Phosphoglycolate phosphatase from Pseudomonadota is an enzyme that removes the phosphate from 2-phosphoglycolate. The site considered here is a mostly helical surface, formed by two stretches of the chain, where charged and nonpolar side chains lie side by side.

The target sequence is: MLNIAEYKTIVFDCDGVVLDSNVVKTEAYFRTAKRLGVTDAQAQALVDYHVRLGGISRYHKFDWYLREVLKQPVTKEAIQVWLDTFAGELEEGLMACAMADGLEALKAKTPDAPWMILSGGDQQEIRDLFHKRTLPSGEVLANLFAGGLFGSPDNKDEVLAREKASGHLRLPALFLGDSKYDHEAATNAGLDFVFLSDWTEVADWKAYCEENNIQVLPAIASLLNVK

The starting binder is a nanobody of 116 residues: QVQLVESGGGLVQPRGSLRLSCAASGFTISSSVMSWYRQAPGKEREMVSTIIVLNGNTNYSDSVKGRFTISRDNAKNTVYLHMNSLKPEDTAVYYCNAIRGGKKPWGQGTQVTVSS

A model of the two together, with the target as the first chain:
């Protein structure tokens, strides 16, 4: 049923799809909180919120954390301290984490389809990271994504609607994701969707995908075996 | 060009004191989170102390609480680590680190050796 060569645009989530970075972010949330002087229990509360609210930006999570857990004033300056510290804690892990196998081979099978990244993560951070990370060939990772690298503060629905309206995203299009929000955003925008299961943090993904008739593959490399 | 330069390391006797300095250039520390880390031979780098420069809030690892004090001098663009009651297990290379704008620059480190 899936024919990867028929799509005119392919959209990728980053965390859990292109990069094995979900754990990197979980660990960075914990280290950030500890560095800024909270208890282990308070640091775990931030991690738990992050895991529960996949796809929600770090800006919202820190706003909530300061207001509801730490009971501190929520000012732009206070949030900025947390944002900066978190970005710093992420840097080494994002550079070191595993990259999905088969990206270059898949690109060769989709020569006429621009690829896009659509992430809940920080847009500038993703752009910087993709210009630093290299593929097995030595090419810069960003070179695979001629359709653009998008992230917060824009949400996924806004980006999909905008890029469709401009003609940069052309149907039929495929969204490769690892979350319920990815599926919802793809559905709302009229994209086909494949759930990638190897790196997902969605505990009930099997039931969710079965209930919604979602095609599941383990990873990006699995698309190389699809006709 | 962002740079952190540590100084003040050296050889000291047990129960002695030492003051480390971390001079920053290429940015002002006033909006940064500044930290001291240390790495002993064969061990992972560990956090020693952190200061949120904007408000002066400090944090210390359990192994140094009550013995070490982190401070800043915004006019000199410098962070200090005053180390008291030094023990042989404090022997390490001490690194300064800054967080500013999502960047995490490191200094080159200064050796502290506490003789046994």
């Amino acid at each position: 049923m899936l024919n990867i060569a028929e799509y005119k645009t392919i959209v990728f989530d980053c965390d859990g799809v292109v990069l094995d970075s979900n754990v990197v972010k979980t660990e960075a949330y914990f280290r950030t909180a500890k560095r800024l002087g909270v208890t282990d229990a308070q640091a775990q509360a931030l991690v738990d919120y992050h895991v529960r609210l996949g796809g929600i930006s770090r800006y919202h999570k820190f706003d909530w954390y300061l207001r509801e857990v730490l009971k501190q004033p929520v000012t732009k300056e206070a949030i900025q301290v947390w944002l900066d510290t978190f970005a710093g804690e992420l840097e080494e892990g994002l550079m070191a984490c595993a990259m999905a196998d088969g990206l270059e081979a898949l690109k060769a099978k989709t020569p006429d389809a621009p690829w896009m990244i659509l992430s809940g993560g920080d847009q500038q951070e993703i752009r910087d990271l993709f210009h630093k990370r290299t593929l097995p060939s030595g090419e810069v990772l960003a070179n695979l994504f001629a359709g653009g690298l998008f992230g917060s503060p824009d949400n996924k629905d806004e980006v999909l609607a905008r890029e469709k309206a401009s003609g940069h995203l052309r149907l039929p299009a495929l969204f490769l994701g690892d979350s319920k929000y990815d599926h919802e955003a793809a559905t709302n925008a009229g994209l086909d969707f494949v759930f990638l299961s190897d790196w997902t943090e969605v505990a009930d993904w099997k039931a969710y995908c079965e209930e919604n008739n979602i095609q599941v593959l383990p990873a990006i490399a699995s698309l190389l075996n699809v006709k | 060009q962002v740079q952190l330069v540590e100084s003040g390391g050296g050889l000291v006797q047990p129960r002695g004191s030492l003051r480390l300095s971390c001079a920053a250039s290429g940015f002002t520390i006033s909006s940064s989170v500044m930290s001291w880390y240390r790495q002993a031979p064969g061990k992972e780098r560990e956090m020693v102390s952190t200061i949120i420069v904007l408000n002066g809030n400090t944090n210390y690892s359990d192994s140094v609480k009550g013995r070490f004090t982190i401070s800043r001098d915004n006019a000199k663009n410098t962070v200090y680590l005053h180390m008291n009651s030094l023990k042989p297990e404090d022997t390490a290379v001490y690194y300064c680190n800054a967080i500013r704008g999502g960047k995490k620059p490191w200094g080159q480190g200064t050796q502290v050796t506490v003789s046994s």

Residues are numbered sequentially along each chain, without an antibody numbering scheme. All structures and binding outcomes here are computed, and none has been tested by experiment.

In the starting model, the binder's Ser35 and Asn97 form hydrogen bonds to target Arg35, and its Lys104 makes a salt bridge with target Glu89. Binder residues Val33, Ile52, Asn59 and Ile99 supply packing contacts. Each candidate is made from the current lead, initially this design, and compared with it.

If we introduce I52A in CDR2, the prediction is much looser binding. Ile52 rests against target Leu36 and Val81, whereas the alanine candidate cannot be placed reliably on the target. Cutting the side chain back to a methyl group probably removes hydrophobic contact that nothing in this design replaces. The starting design remains the lead.

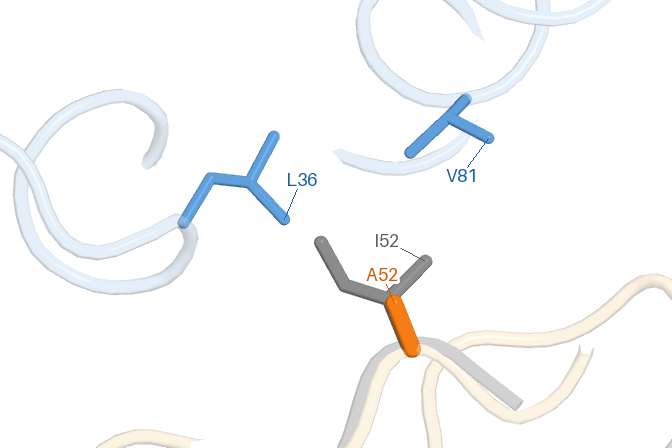
I52A is overlaid on the earlier pose near target Leu36 and Val81, with the old side chain in gray, the new one in orange and target residues in blue. Only one of the repeated predictions is pictured each time, with dashes for its possible hydrogen bonds; a bond that most other predictions lack is treated as absent in the text.

Our model suggests that N59F/G101N enhances recognition of the target. In CDR2, Asn59 lies against target Gly37, while Phe59 meets Leu36, a suitable nonpolar partner for an aromatic ring. In CDR3, Gly101 only grazes target Asp84, and Asn101 has no consistent partner. Elsewhere, binder Tyr37 gains contact with target Arg35, and binder Thr50 forms a hydrogen bond to that arginine's backbone. Against these gains, binder Ile99 leaves target Asp84, and binder Lys104 leaves target Gly88 and approaches the like charge of Arg31. Phenylalanine is the more obvious contributor, but the two changes are not tested separately. Both are carried forward.

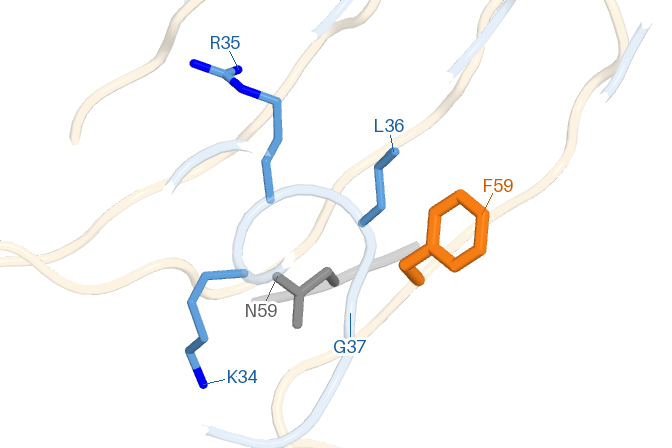
N59F is shown with target Lys34, Arg35, Leu36 and Gly37.

After V33I, the binder is expected to gain affinity over the current lead. Val33 in CDR1 only brushes target Arg35 and Thr85, while Ile33 packs against Asp84 and Thr85. One extra carbon seems to close a small gap while preserving the branched, nonpolar character of the position. This change is kept.

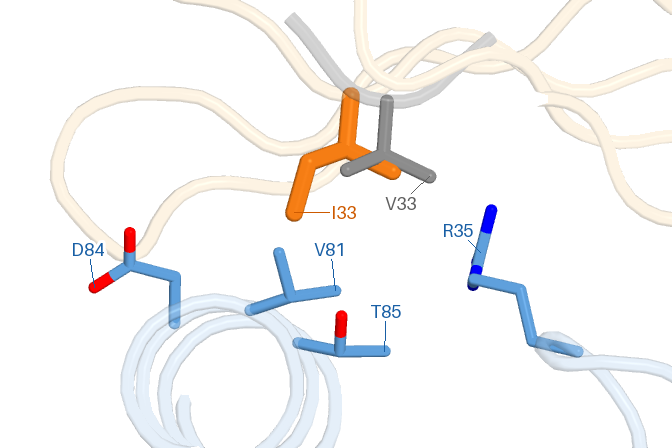
V33I is shown with target Arg35, Val81, Asp84 and Thr85.

If we introduce F59R/K104Q, we should expect far looser binding. The lead uses Phe59 to cover target Leu36 and Lys104 to pair with target Glu89, and the candidate has no dependable bound structure. Glutamine would relieve repulsion from target Arg31 and Arg35 but sacrifice the salt bridge, while arginine would put a charge on a nonpolar contact. Either could be responsible, and neither is retained.

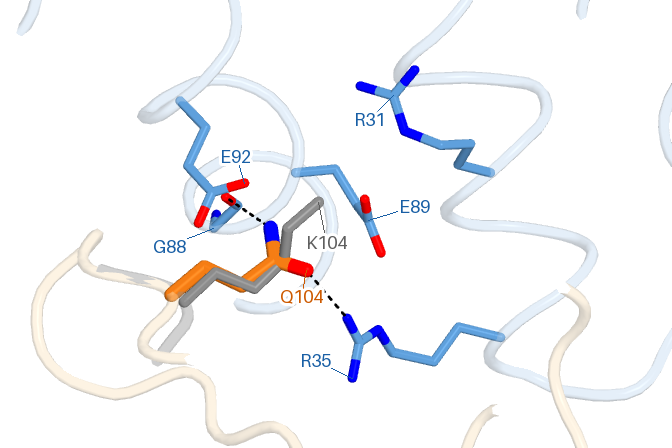
K104Q is shown with target Arg31, Arg35, Gly88, Glu89 and Glu92.

Our model suggests that R100V improves recognition. Neither arginine nor valine at this CDR3 position touches the target consistently, so direct contacts do not explain the gain. An effect on loop shape or overall charge is possible. The candidate becomes the current lead.

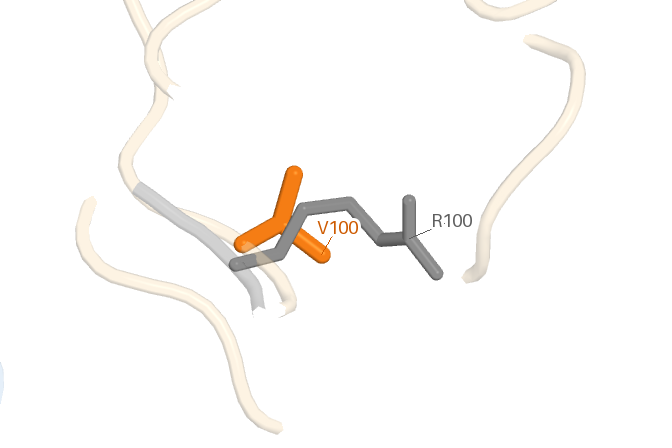
R100V is shown with no target residue near enough to draw.

After S35W, the binder is predicted to suffer a large loss in affinity. Its Ser35, in CDR1, forms a hydrogen bond to target Arg35, and with tryptophan no convincing complex emerges. The bulky ring removes the hydroxyl and probably crowds the space occupied by the arginine. Serine stays.

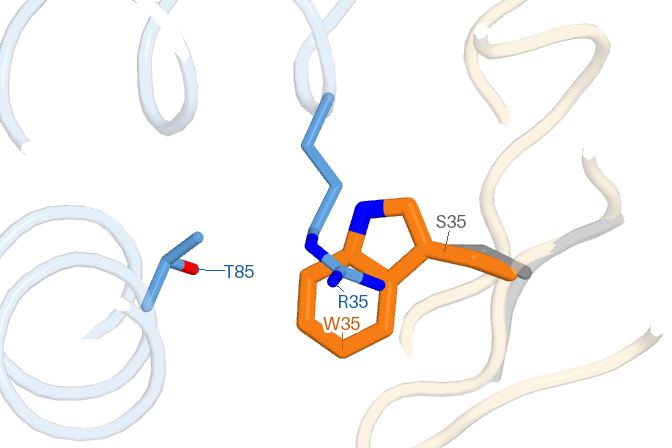
S35W is overlaid on the earlier pose beside target Arg35 and Thr85.

If we introduce N57I, predicted binding holds about steady. Asn57 in CDR2 has no lasting contact with the target, and neither does Ile57. The added hydrophobic surface apparently finds no partner in this setting, and the lead is unchanged.

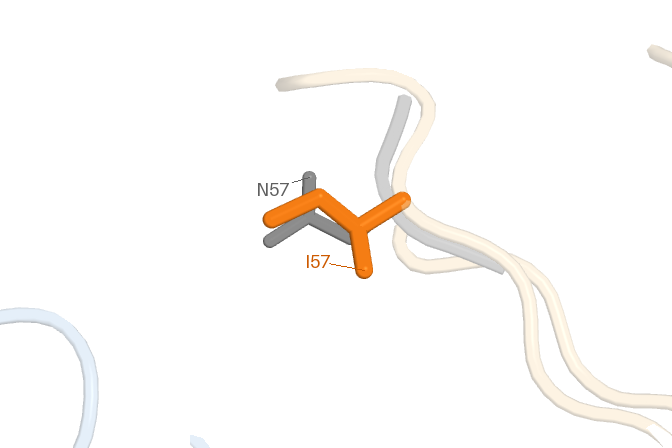
N57I is shown without target residues, as none lies close enough.

Our model suggests that I33R/F59N severely hinders recognition. In the current lead, Ile33 touches target Thr85 and Phe59 touches target Leu36. Replacing them with a charged and a polar side chain leaves the binding geometry unresolved. Asn59 is compatible with a bound structure in the starting design, which casts suspicion on Arg33, although this pair cannot settle the matter. Both changes are dropped.

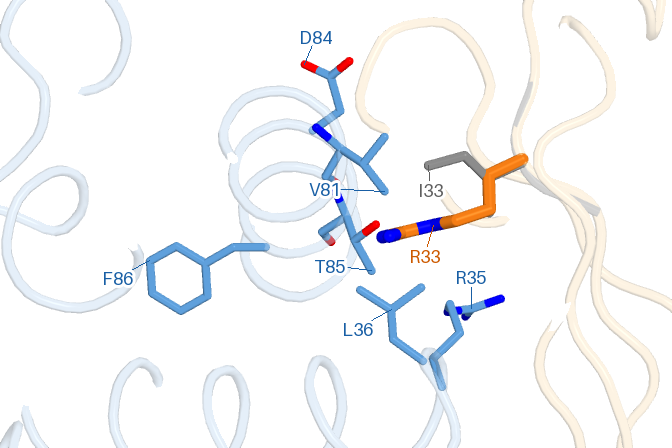
I33R is overlaid on the earlier pose among target Arg35, Leu36, Val81, Asp84, Thr85 and Phe86.

After S35Q/F59H, computed affinity falls far below that of the current lead. The changes affect the serine's hydrogen bond to target Arg35 and the phenylalanine's contact with target Leu36, and the model finds no trustworthy arrangement. Glutamine can form hydrogen bonds but may be too long here, while histidine keeps a ring but is more polar. Their effects cannot be separated, and the lead stands.

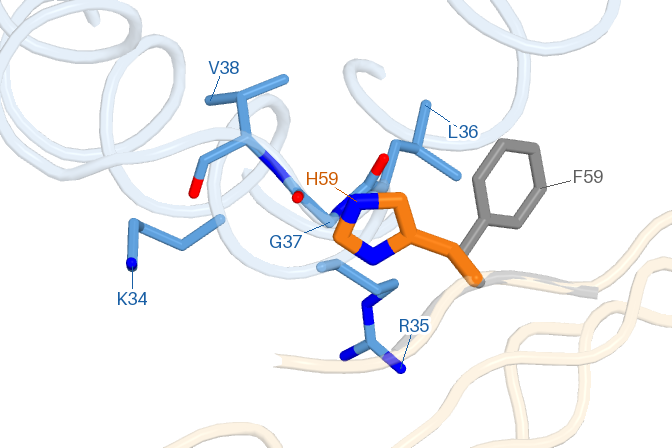
F59H is overlaid on the earlier pose beside target residues Lys34 through Val38.

If we introduce T50W/I52F, the model gives much looser binding. Binder Thr50 both lies against target Arg35 and bonds to its backbone, while Ile52 contacts target Val81. With two large aromatic groups in CDR2, the binder no longer docks convincingly. Crowding and loss of the threonine hydroxyl are both plausible causes. The candidate is set aside.

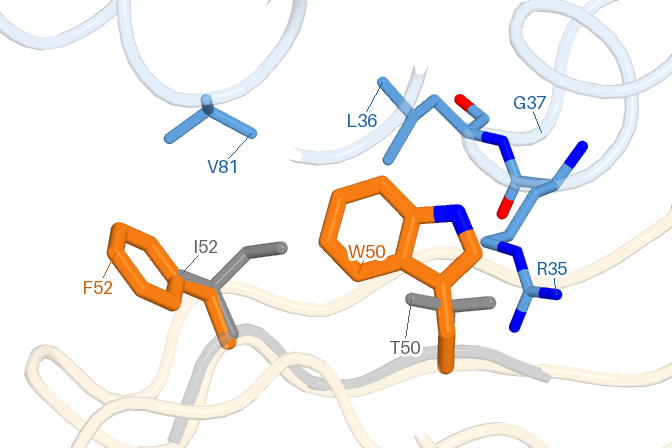
T50W/I52F is overlaid on the earlier pose with target Arg35, Leu36, Gly37 and Val81.

Our model suggests that F59Y/I99S greatly impairs recognition. Ile99 in CDR3 spans target Arg35, Thr85 and Gly88, and Phe59 covers target Leu36. The candidate's own contacts are too uncertain to describe. Serine is probably too small to bridge the two helical stretches, and tyrosine adds a hydroxyl near a nonpolar contact, so either may contribute. Neither change is kept.

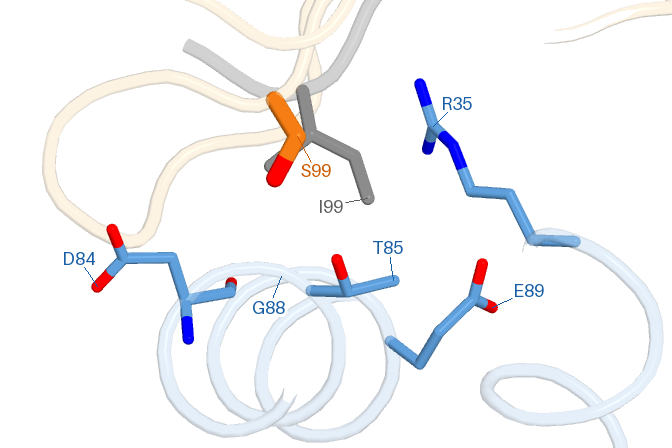
I99S is shown with target Arg35, Asp84, Thr85, Gly88 and Glu89.

After I52A/N57I, the binder shows a predicted gain in affinity over the current lead. Ala52 retains the contact with target Val81, and Ile57 reaches target Glu77 and Val81, where asparagine had no steady partner. Binder Phe59 also gains Val81, and framework Met47 gains target Gly37. Packing between binder Ile33 and target Thr85 is lost, as is that between binder Thr50 and target Arg35, while binder Lys104 is no longer close to that arginine's charge.

The result shows how changes depend on context. N57I alone is about neutral in this same lead, so shrinking residue 52 may let Ile57 settle against the target. Ile57 may in turn replace the hydrophobic bulk that I52A takes from the starting design, although the intervening changes could also help. Both changes are carried forward.

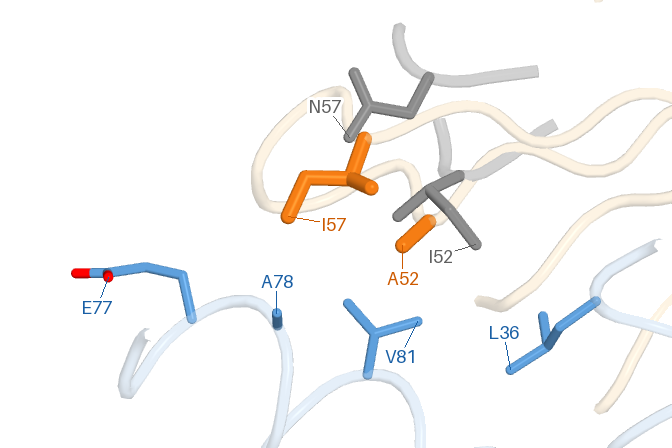
I52A/N57I is shown with target Leu36, Glu77, Ala78 and Val81.

If we introduce N97W, we can expect much looser binding. Asn97 in CDR3 forms a hydrogen bond to target Arg35, and the tryptophan candidate yields no reliable complex. As at binder position 35, a large ring probably cannot substitute for a compact polar partner of this arginine. Asparagine is retained.

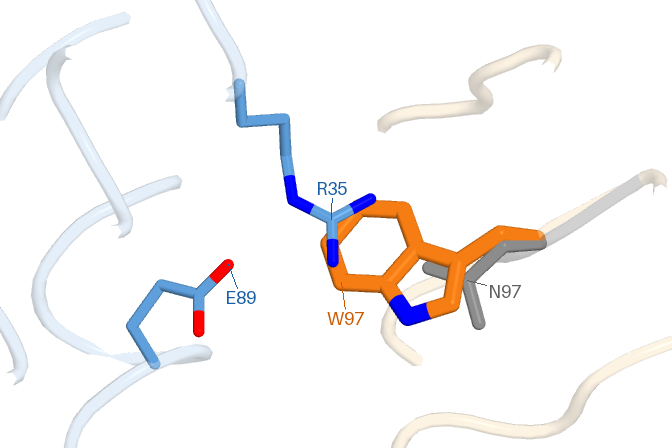
N97W is overlaid on the earlier pose beside target Arg35 and Glu89.

Our model suggests that I33G strongly hinders recognition. Ile33 by now makes only glancing contact with target Arg35 and Thr85, yet removing its side chain shifts the binder. The backbones of binder Gly33 and Val53 form hydrogen bonds with target Arg35, and binder Arg45 pairs with target Glu92. Meanwhile, binder Met47 loses target Arg35 and Gly37, and binder Thr50 exchanges its hydrogen bond to the Arg35 backbone for simple packing. Isoleucine may support the loop or the docking geometry in a way flexible glycine cannot, and the new contacts apparently do not compensate. The change is rejected.

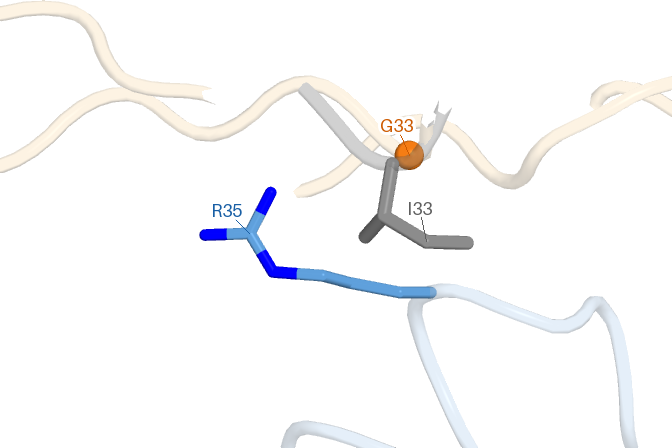
I33G is shown near target Arg35, with the earlier binder overlaid on the new pose.

The best design overall carries V33I/I52A/N57I/N59F/R100V/G101N. It is predicted to bind far better than the starting nanobody, and its interface is modelled with confidence.

Its sequence is: QVQLVESGGGLVQPRGSLRLSCAASGFTISSSIMSWYRQAPGKEREMVSTIAVLNGITFYSDSVKGRFTISRDNAKNTVYLHMNSLKPEDTAVYYCNAIVNGKKPWGQGTQVTVSS

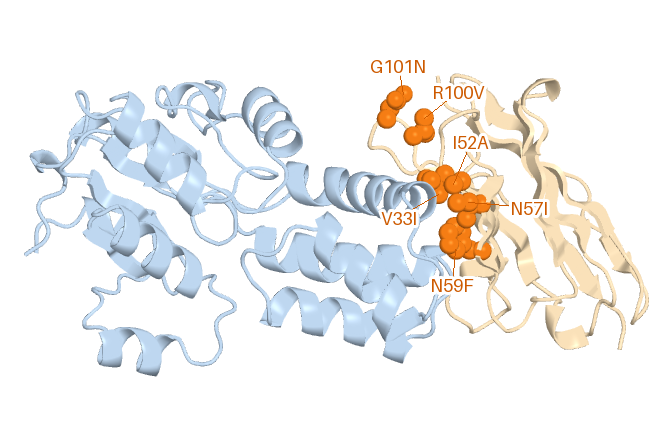
The final complex shows the target in pale blue and the binder in pale orange, with side chains that differ from the start as orange spheres.

For this target, the predictions favor a binder that surrounds target Arg35 with compact hydrogen-bonding partners, here Ser35, Thr50 and Asn97, and with nonpolar support from Met47 and Ile99. They also favor hydrophobic cover for target Leu36 and Val81, supplied by binder Phe59 and by a small Ala52 paired with a larger Ile57. Isoleucine is the best residue tried at binder position 33, and valine is preferred to arginine at 100, despite little or no direct contact. Binder Lys104 keeps its salt bridge to target Glu89, though its individual value is untested. The predictions argue against bulky replacements for the partners of target Arg35, glycine at binder position 33, and shrinking position 52 without nearby hydrophobic support. More tentatively, since the evidence comes from paired changes, they discourage more polar side chains at binder positions 33, 59 and 99.